Scientist: The target is the hydrogenase maturation nickel metallochaperone HypA: MDDSPHHGAPPDEPHGPVRHVDGNALAGLLADVFAADMTMALLACGHCGQAGPLAAAVVEDDGAAAILRCRSCTRTLLTVLRADGRLSLRIGALARLDVAV

The starting nanobody, numbered sequentially along its chain, is: QVQLQESGGGLVQPGGSLRLSCAASGFTLSDYEMSWVRQAPGEGREWVSTINEKGDTIYYADSVKGRFTIARDNVKNTLYLLMDSLKSDDTAVYYCARFDFDDTPKIYWGQGTQVTVSS

Modelled complex:
Amino acid sequence: MDDSPHHGAPPDEPHGPVRHVDGNALAGLLADVFAADMTMALLACGHCGQAGPLAAAVVEDDGAAAILRCRSCTRTLLTVLRADGRLSLRIGALARLDVAV
Amino acid sequence: QVQLQESGGGLVQPGGSLRLSCAASGFTLSDYEMSWVRQAPGEGREWVSTINEKGDTIYYADSVKGRFTIARDNVKNTLYLLMDSLKSDDTAVYYCARFDFDDTPKIYWGQGTQVTVSS
Repeated sequence: MDDSPHHGAPPDEPHGPVRHVDGNALAGLLADVFAADMTMALLACGHCGQAGPLAAAVVEDDGAAAILRCRSCTRTLLTVLRADGRLSLRIGALARLDVAV
Repeated sequence: QVQLQESGGGLVQPGGSLRLSCAASGFTLSDYEMSWVRQAPGEGREWVSTINEKGDTIYYADSVKGRFTIARDNVKNTLYLLMDSLKSDDTAVYYCARFDFDDTPKIYWGQGTQVTVSS
């Protein structure tokens, strides 16, 4: 993987140790953004083509940032940052996100 | 037509075990990635587990790792969820689901089976 979630020069420094969790943890956060149940949102990796529910993806979370990784090729698909009353979504290799409405 | 029918739910004490079944018709289970998803009263859905087409790659939600086992019987065309060490937080309606990821993405759901874990 040529993209590290906690190295390089993002605006915010990582906080604490990285935890590897499933995407259920992220779906609740994104539900406020999309006004939809994001557990069953379908995503596709633009690098390897692997598709599946958002909740089944690998998430690396250090308390300040949650990085959604492709469960097949481990590329960063999406990064969610929470800081200063803002939620920022940085799109990585995510080719497609289908949300049930 | 694709149909999924869950069964095996019931009332169980904390620490108990249940085996859920999902009978599939209208398609061959081993051609598709299959999942279990649950929904507690008044809450959103929570993904529980996924098994790939071959049955050799299996994922579990953090909340159930080490306690639940997804399995498949290709002869009976039936998906299973073996649940051990049940806790009150596992109380939910459990659904099996087939995700289609082609040009018209779609989720096929069963009717669900109720699991209640109460002391």

All structures and binding outcomes here are predictions from modelled interfaces, not measurements.

What does Y59F in the binder's CDR2 do?

Colleague: Computed binding is essentially unchanged. Either ring rests against target R71, so the hydroxyl seems dispensable. The parent sequence keeps Y59.

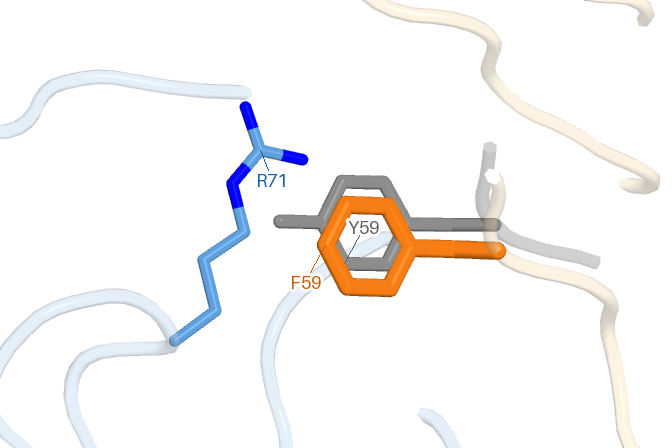
Y59F beside target R71, with the old side chain gray, the new one orange and target residues blue. The close-ups each come from a single predicted structure, whose polar contacts are dashed; some don't hold up in repeat predictions, and the text doesn't count them.

Scientist: And F101Y, in CDR3?

Colleague: It is predicted to be harmless, but is not kept. Tyrosine retains the contacts with target L42 and A51 and reaches G52 and P53, without evident benefit.

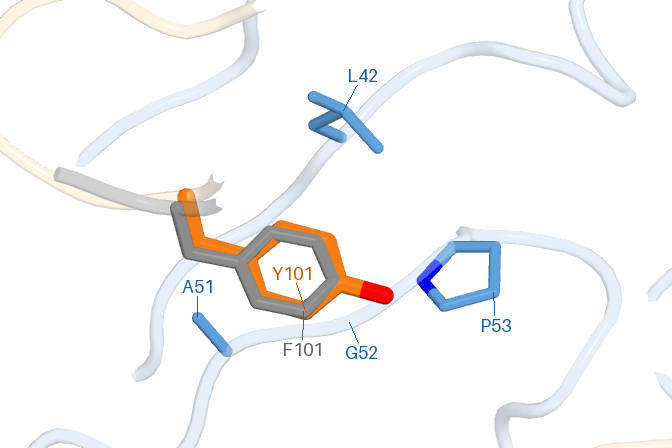
F101Y with target L42, A51, G52 and P53.

Scientist: What about D103S in the same loop?

Colleague: Predicted binding holds level, so D103 stays. Both side chains only graze target R96, which may be why removing the charge matters little.

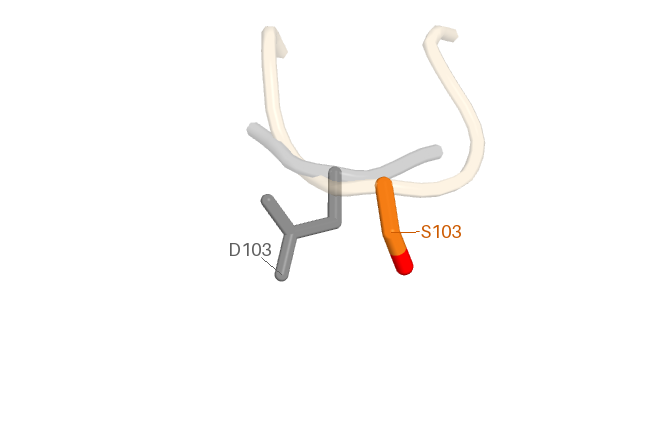
D103S, with no target residue close enough to draw.

Scientist: How does E33I in CDR1 fare?

Colleague: It is predicted to be neutral and is not kept. A salt bridge to target R71 gives way to a faint contact with A51. Elsewhere, binder D62 settles against target D22, while binder K65 nears the similarly charged R71.

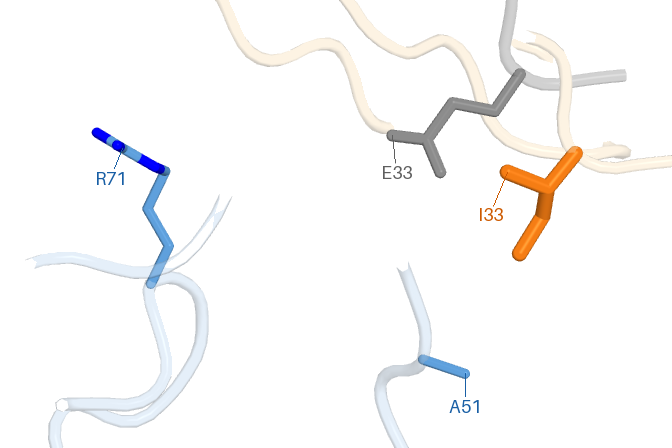
E33I with target A51 and R71.

Scientist: What happens with F99L/D103R, both in CDR3?

Colleague: That is a predicted gain, and the variant becomes the parent sequence. F99 lies against target M40, L42 and P53, whereas the smaller leucine keeps only P53, and binder W47 now meets M40. R103 turns a glancing contact with target R96 into a backbone hydrogen bond. The mutations arrive together, so neither can take the credit alone.

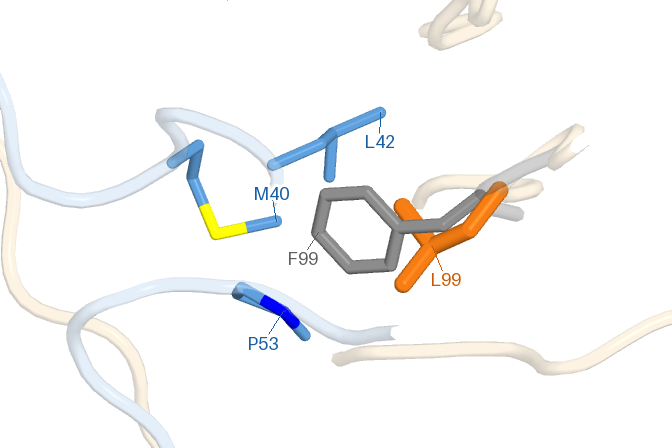
F99L with target M40, L42 and P53.

Scientist: And S35T in CDR1?

Colleague: Computed binding hardly moves, and S35 stays. Serine skims target M40 and P53. Threonine, with its extra methyl, sits against M40, but binder W47 loses that contact, possibly an even trade.

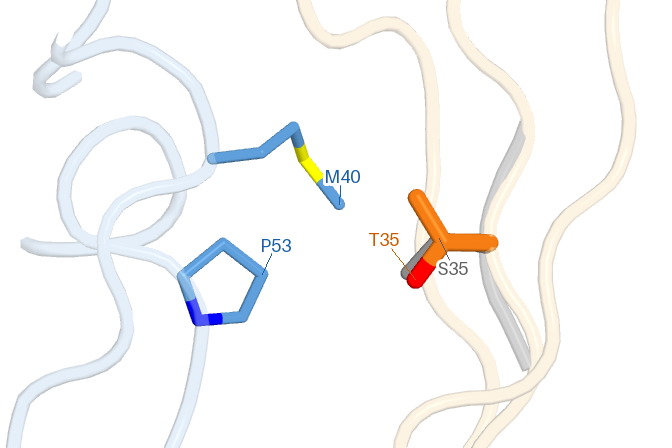
S35T with target M40 and P53.

Scientist: Back at position 33, what does E33Q do?

Colleague: It is predicted to improve binding and is carried forward. In this parent sequence, E33 has no salt bridge and only brushes target Q50 through P53. Glutamine's neutral amide can donate a hydrogen bond, and it forms one with the A51 backbone. Binder L99 also gains contact with target M40 and L42, so the benefit may be partly indirect.

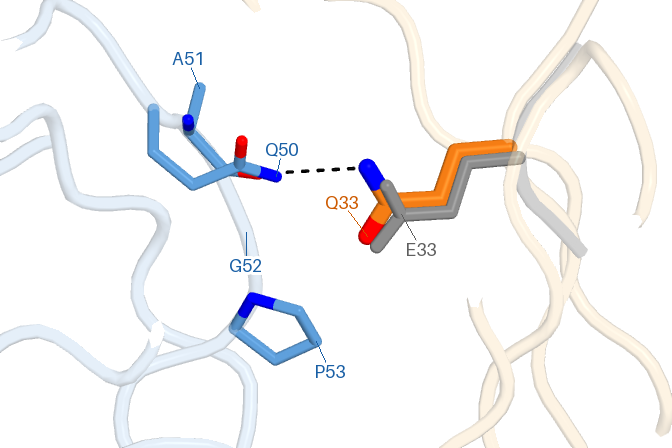
E33Q with target Q50, A51, G52 and P53.

Scientist: What about R103Q in CDR3?

Colleague: There is no real predicted change, and R103 stays. Glutamine loses the backbone hydrogen bond to target R96 and finds no lasting partner, suggesting that this bond contributes little.

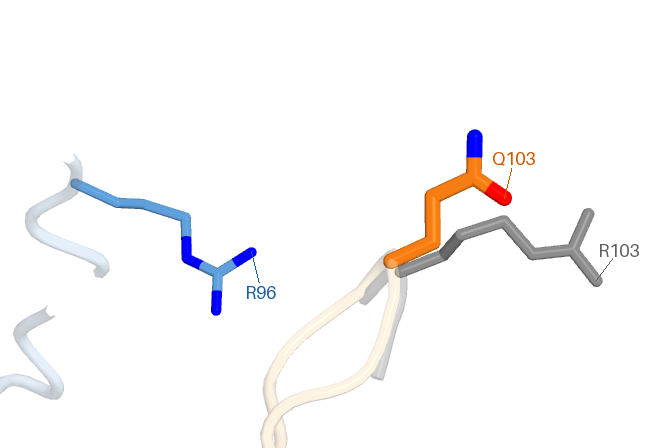
R103Q with target R96.

Scientist: And P105W, further along that loop?

Colleague: Computed binding goes up, and W105 joins the parent sequence. Proline contacts only target R96 and D98. Tryptophan keeps both and extends across L42, L43, A44 and A51. Its broad ring system plausibly suits this largely nonpolar patch on the target's strands.

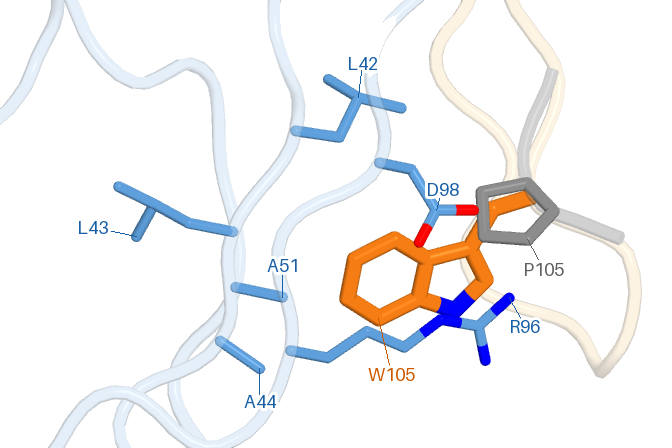
P105W with target L42, L43, A44, A51, R96 and D98.

Scientist: How does W105L compare?

Colleague: It brings a large predicted loss and is dropped. Leucine holds on to target L42, R96 and D98 but misses L43, A44 and A51. Being hydrophobic is apparently not enough without the reach.

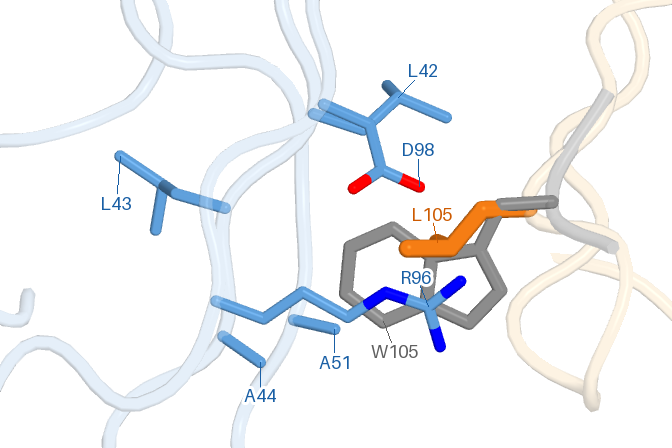
W105L with target L42, L43, A44, A51, R96 and D98.

Scientist: And the polar substitution W105Q?

Colleague: That variant is predicted to bind worse, so W105 stays. Glutamine contacts only target R96, giving up the nonpolar patch. Backbone hydrogen bonds from binder R45 to target D37 and from binder R103 to R96 also disappear.

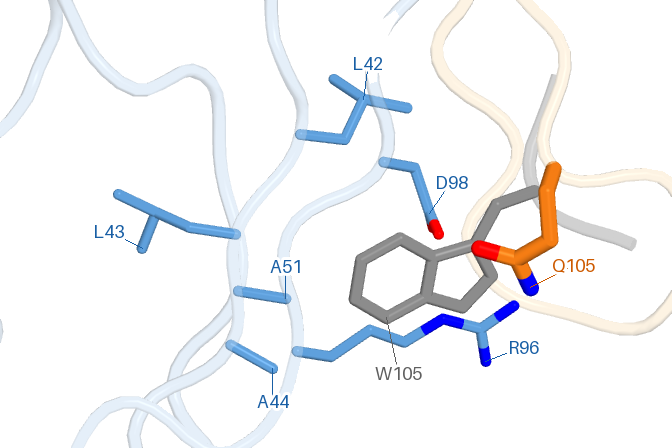
W105Q with target L42, L43, A44, A51, R96 and D98.

Scientist: What does F101Y do in the current parent sequence?

Colleague: This time it is predicted to be harmful, and F101 stays. Tyrosine keeps the contacts with target L42, A51 and G52 and adds a hydrogen bond to the G52 backbone. However, binder L99 loses target L42, and binder R103 loses its bond to R96. Given the earlier neutral result, the altered loop may accommodate the hydroxyl less easily.

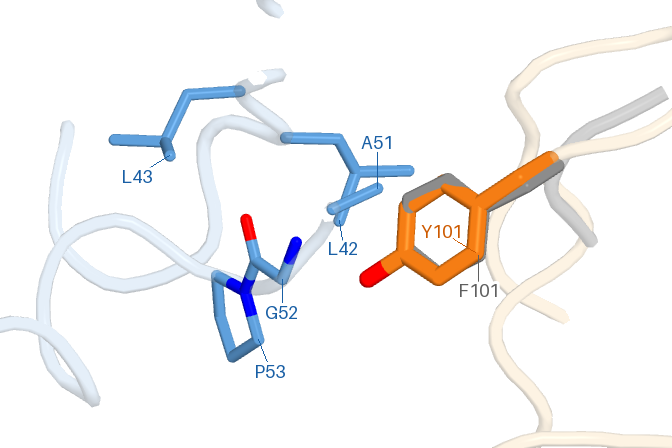
F101Y with target L42, L43, A51, G52 and P53.

Scientist: What about Y59E in CDR2?

Colleague: Computed binding stays about level, so it is not kept. Glutamate remains against target R71 and adds a salt bridge. The cost of drawing charged groups out of water may offset their attraction.

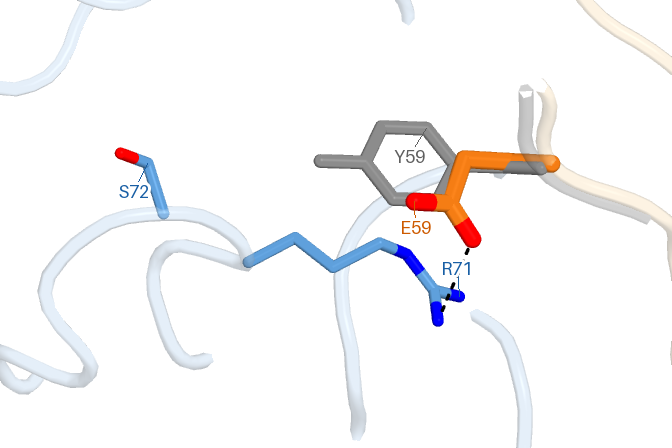
Y59E with target R71 and S72.

Scientist: And glutamate in CDR3, with W105E?

Colleague: Computed binding goes down sharply, and the variant is dropped. Glutamate forms a salt bridge with target R96, but sits near the negative D98 and abandons L42, L43, A44 and A51. The same backbone bonds vanish as with W105Q. A charge pair seems a poor substitute for broad nonpolar contact.

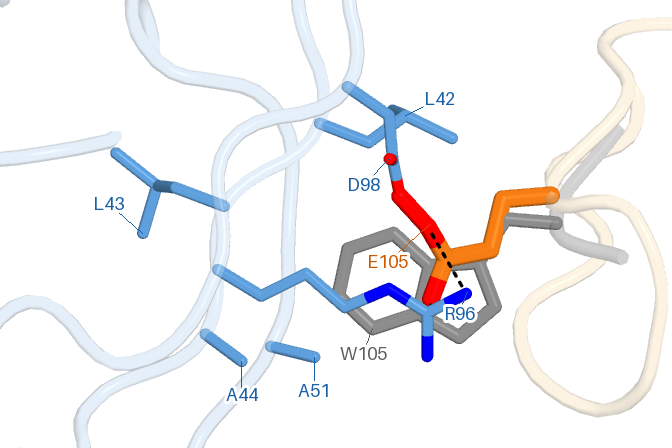
W105E with target L42, L43, A44, A51, R96 and D98.

Scientist: How does W105I fare?

Colleague: It is predicted to impair binding greatly, so tryptophan stays. Like leucine, isoleucine reaches only target L42, R96 and D98, and is probably too small to span the patch. Binder R45 also loses its backbone bond to target D37.

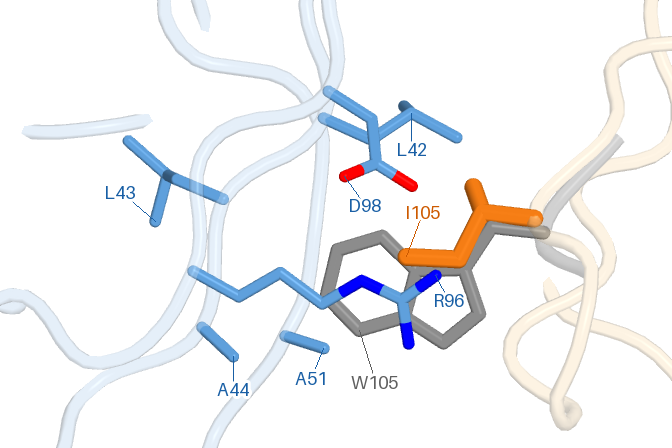
W105I with target L42, L43, A44, A51, R96 and D98.

Scientist: What about Q33I in CDR1?

Colleague: It is predicted to be harmless, though Q33 stays. Isoleucine loses the hydrogen bond to target A51 and merely grazes that residue. The bond therefore looks dispensable. Removing the negative charge may better explain E33Q, although E33I makes no predicted difference in the starting design, where glutamate has a salt bridge to lose.

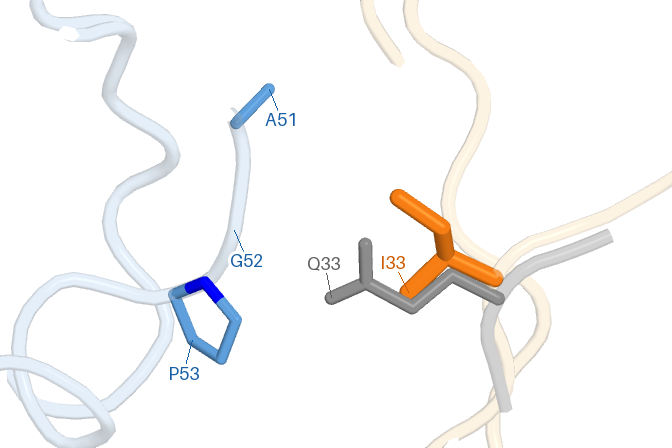
Q33I with target A51, G52 and P53.

Scientist: And L99S in CDR3?

Colleague: The result is a predicted loss, so leucine stays. Leucine touches target M40, L42 and P53, while serine keeps only L42, and binder W47 loses M40 too. A small polar side chain probably leaves this hydrophobic area underfilled.

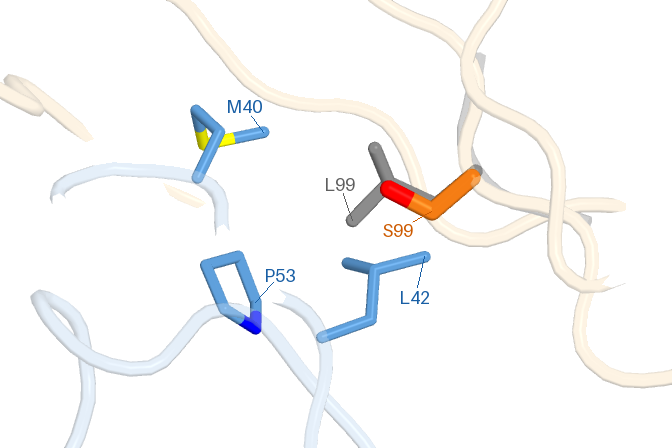
L99S with target M40, L42 and P53.

Scientist: Next door, what does D100W do?

Colleague: It is predicted to impair binding and is not kept. Aspartate brushes target L42, but tryptophan finds no stable contact. Its neighbours shift: binder F101 trades target A51 for R96, and W105 gains contact with target G52 and a bond to the M40 backbone. Binder L99 loses L42, and R45 its bond to D37. The added bulk may distort the loop.

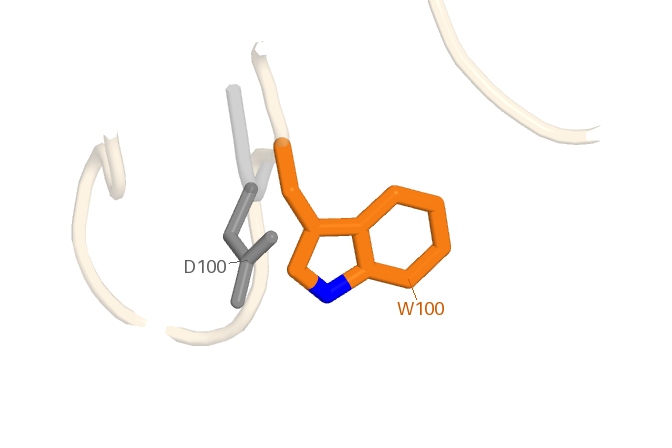
D100W, with no target residue close enough to draw.

Scientist: And T104Y, also in CDR3?

Colleague: Predicted binding is much the same, and T104 stays. Threonine scarcely reaches target R96, and tyrosine has no consistent partner. Binder R103 loses its bond to R96, again at no apparent cost.

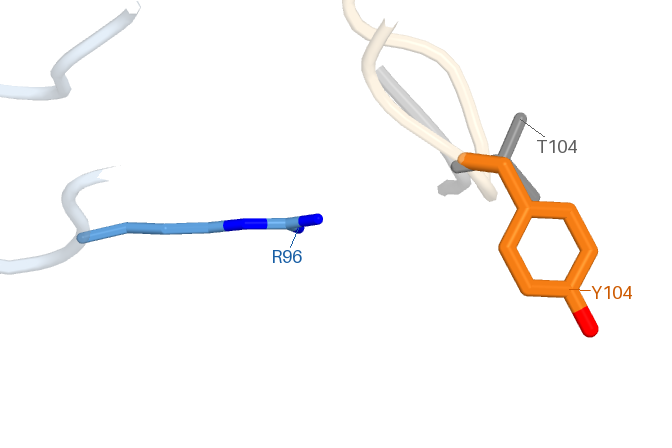
T104Y with target R96.

Scientist: Which design comes out best overall?

Colleague: The E33Q/F99L/D103R/P105W variant, which is predicted to bind far better than the start, with moderate confidence in its modelled interface: QVQLQESGGGLVQPGGSLRLSCAASGFTLSDYQMSWVRQAPGEGREWVSTINEKGDTIYYADSVKGRFTIARDNVKNTLYLLMDSLKSDDTAVYYCARLDFDRTWKIYWGQGTQVTVSS

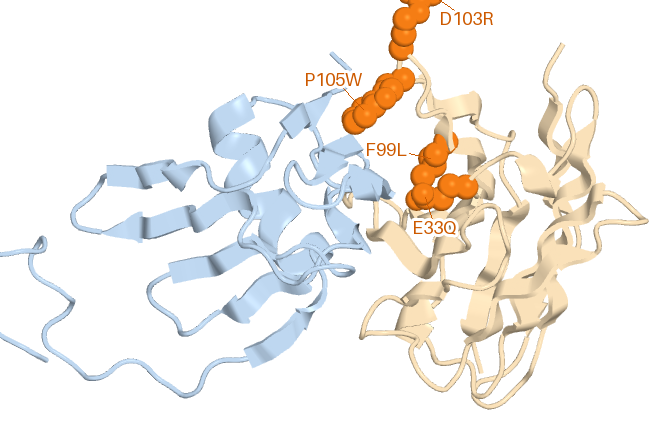
The final complex, with the target pale blue, the binder pale orange and side chains that differ from the start as orange spheres.

Scientist: So what does this target want from a binder?

Colleague: The predictions favor nonpolar coverage of the target surface around M40, L42, A44, A51 and P53. The clearest preference is tryptophan at binder position 105, where smaller hydrophobic, polar and acidic replacements all fall short. Position 99 suits a hydrophobic side chain such as leucine, and 101 prefers phenylalanine to tyrosine in the final loop. At 33, an uncharged glutamine or isoleucine serves.

Binder V37, W47, I107 and W109 also surround target M40, while binder R45, W47 and D62 make backbone hydrogen bonds, though no variant tests these positions. Positions 35, 59, 103 and 104 tolerate the substitutions tried.

The predictions argue against shrinking 105, putting serine at 99 or adding tryptophan at 100. They also caution against counting on an extra salt bridge or hydrogen bond, especially when it costs nonpolar contact.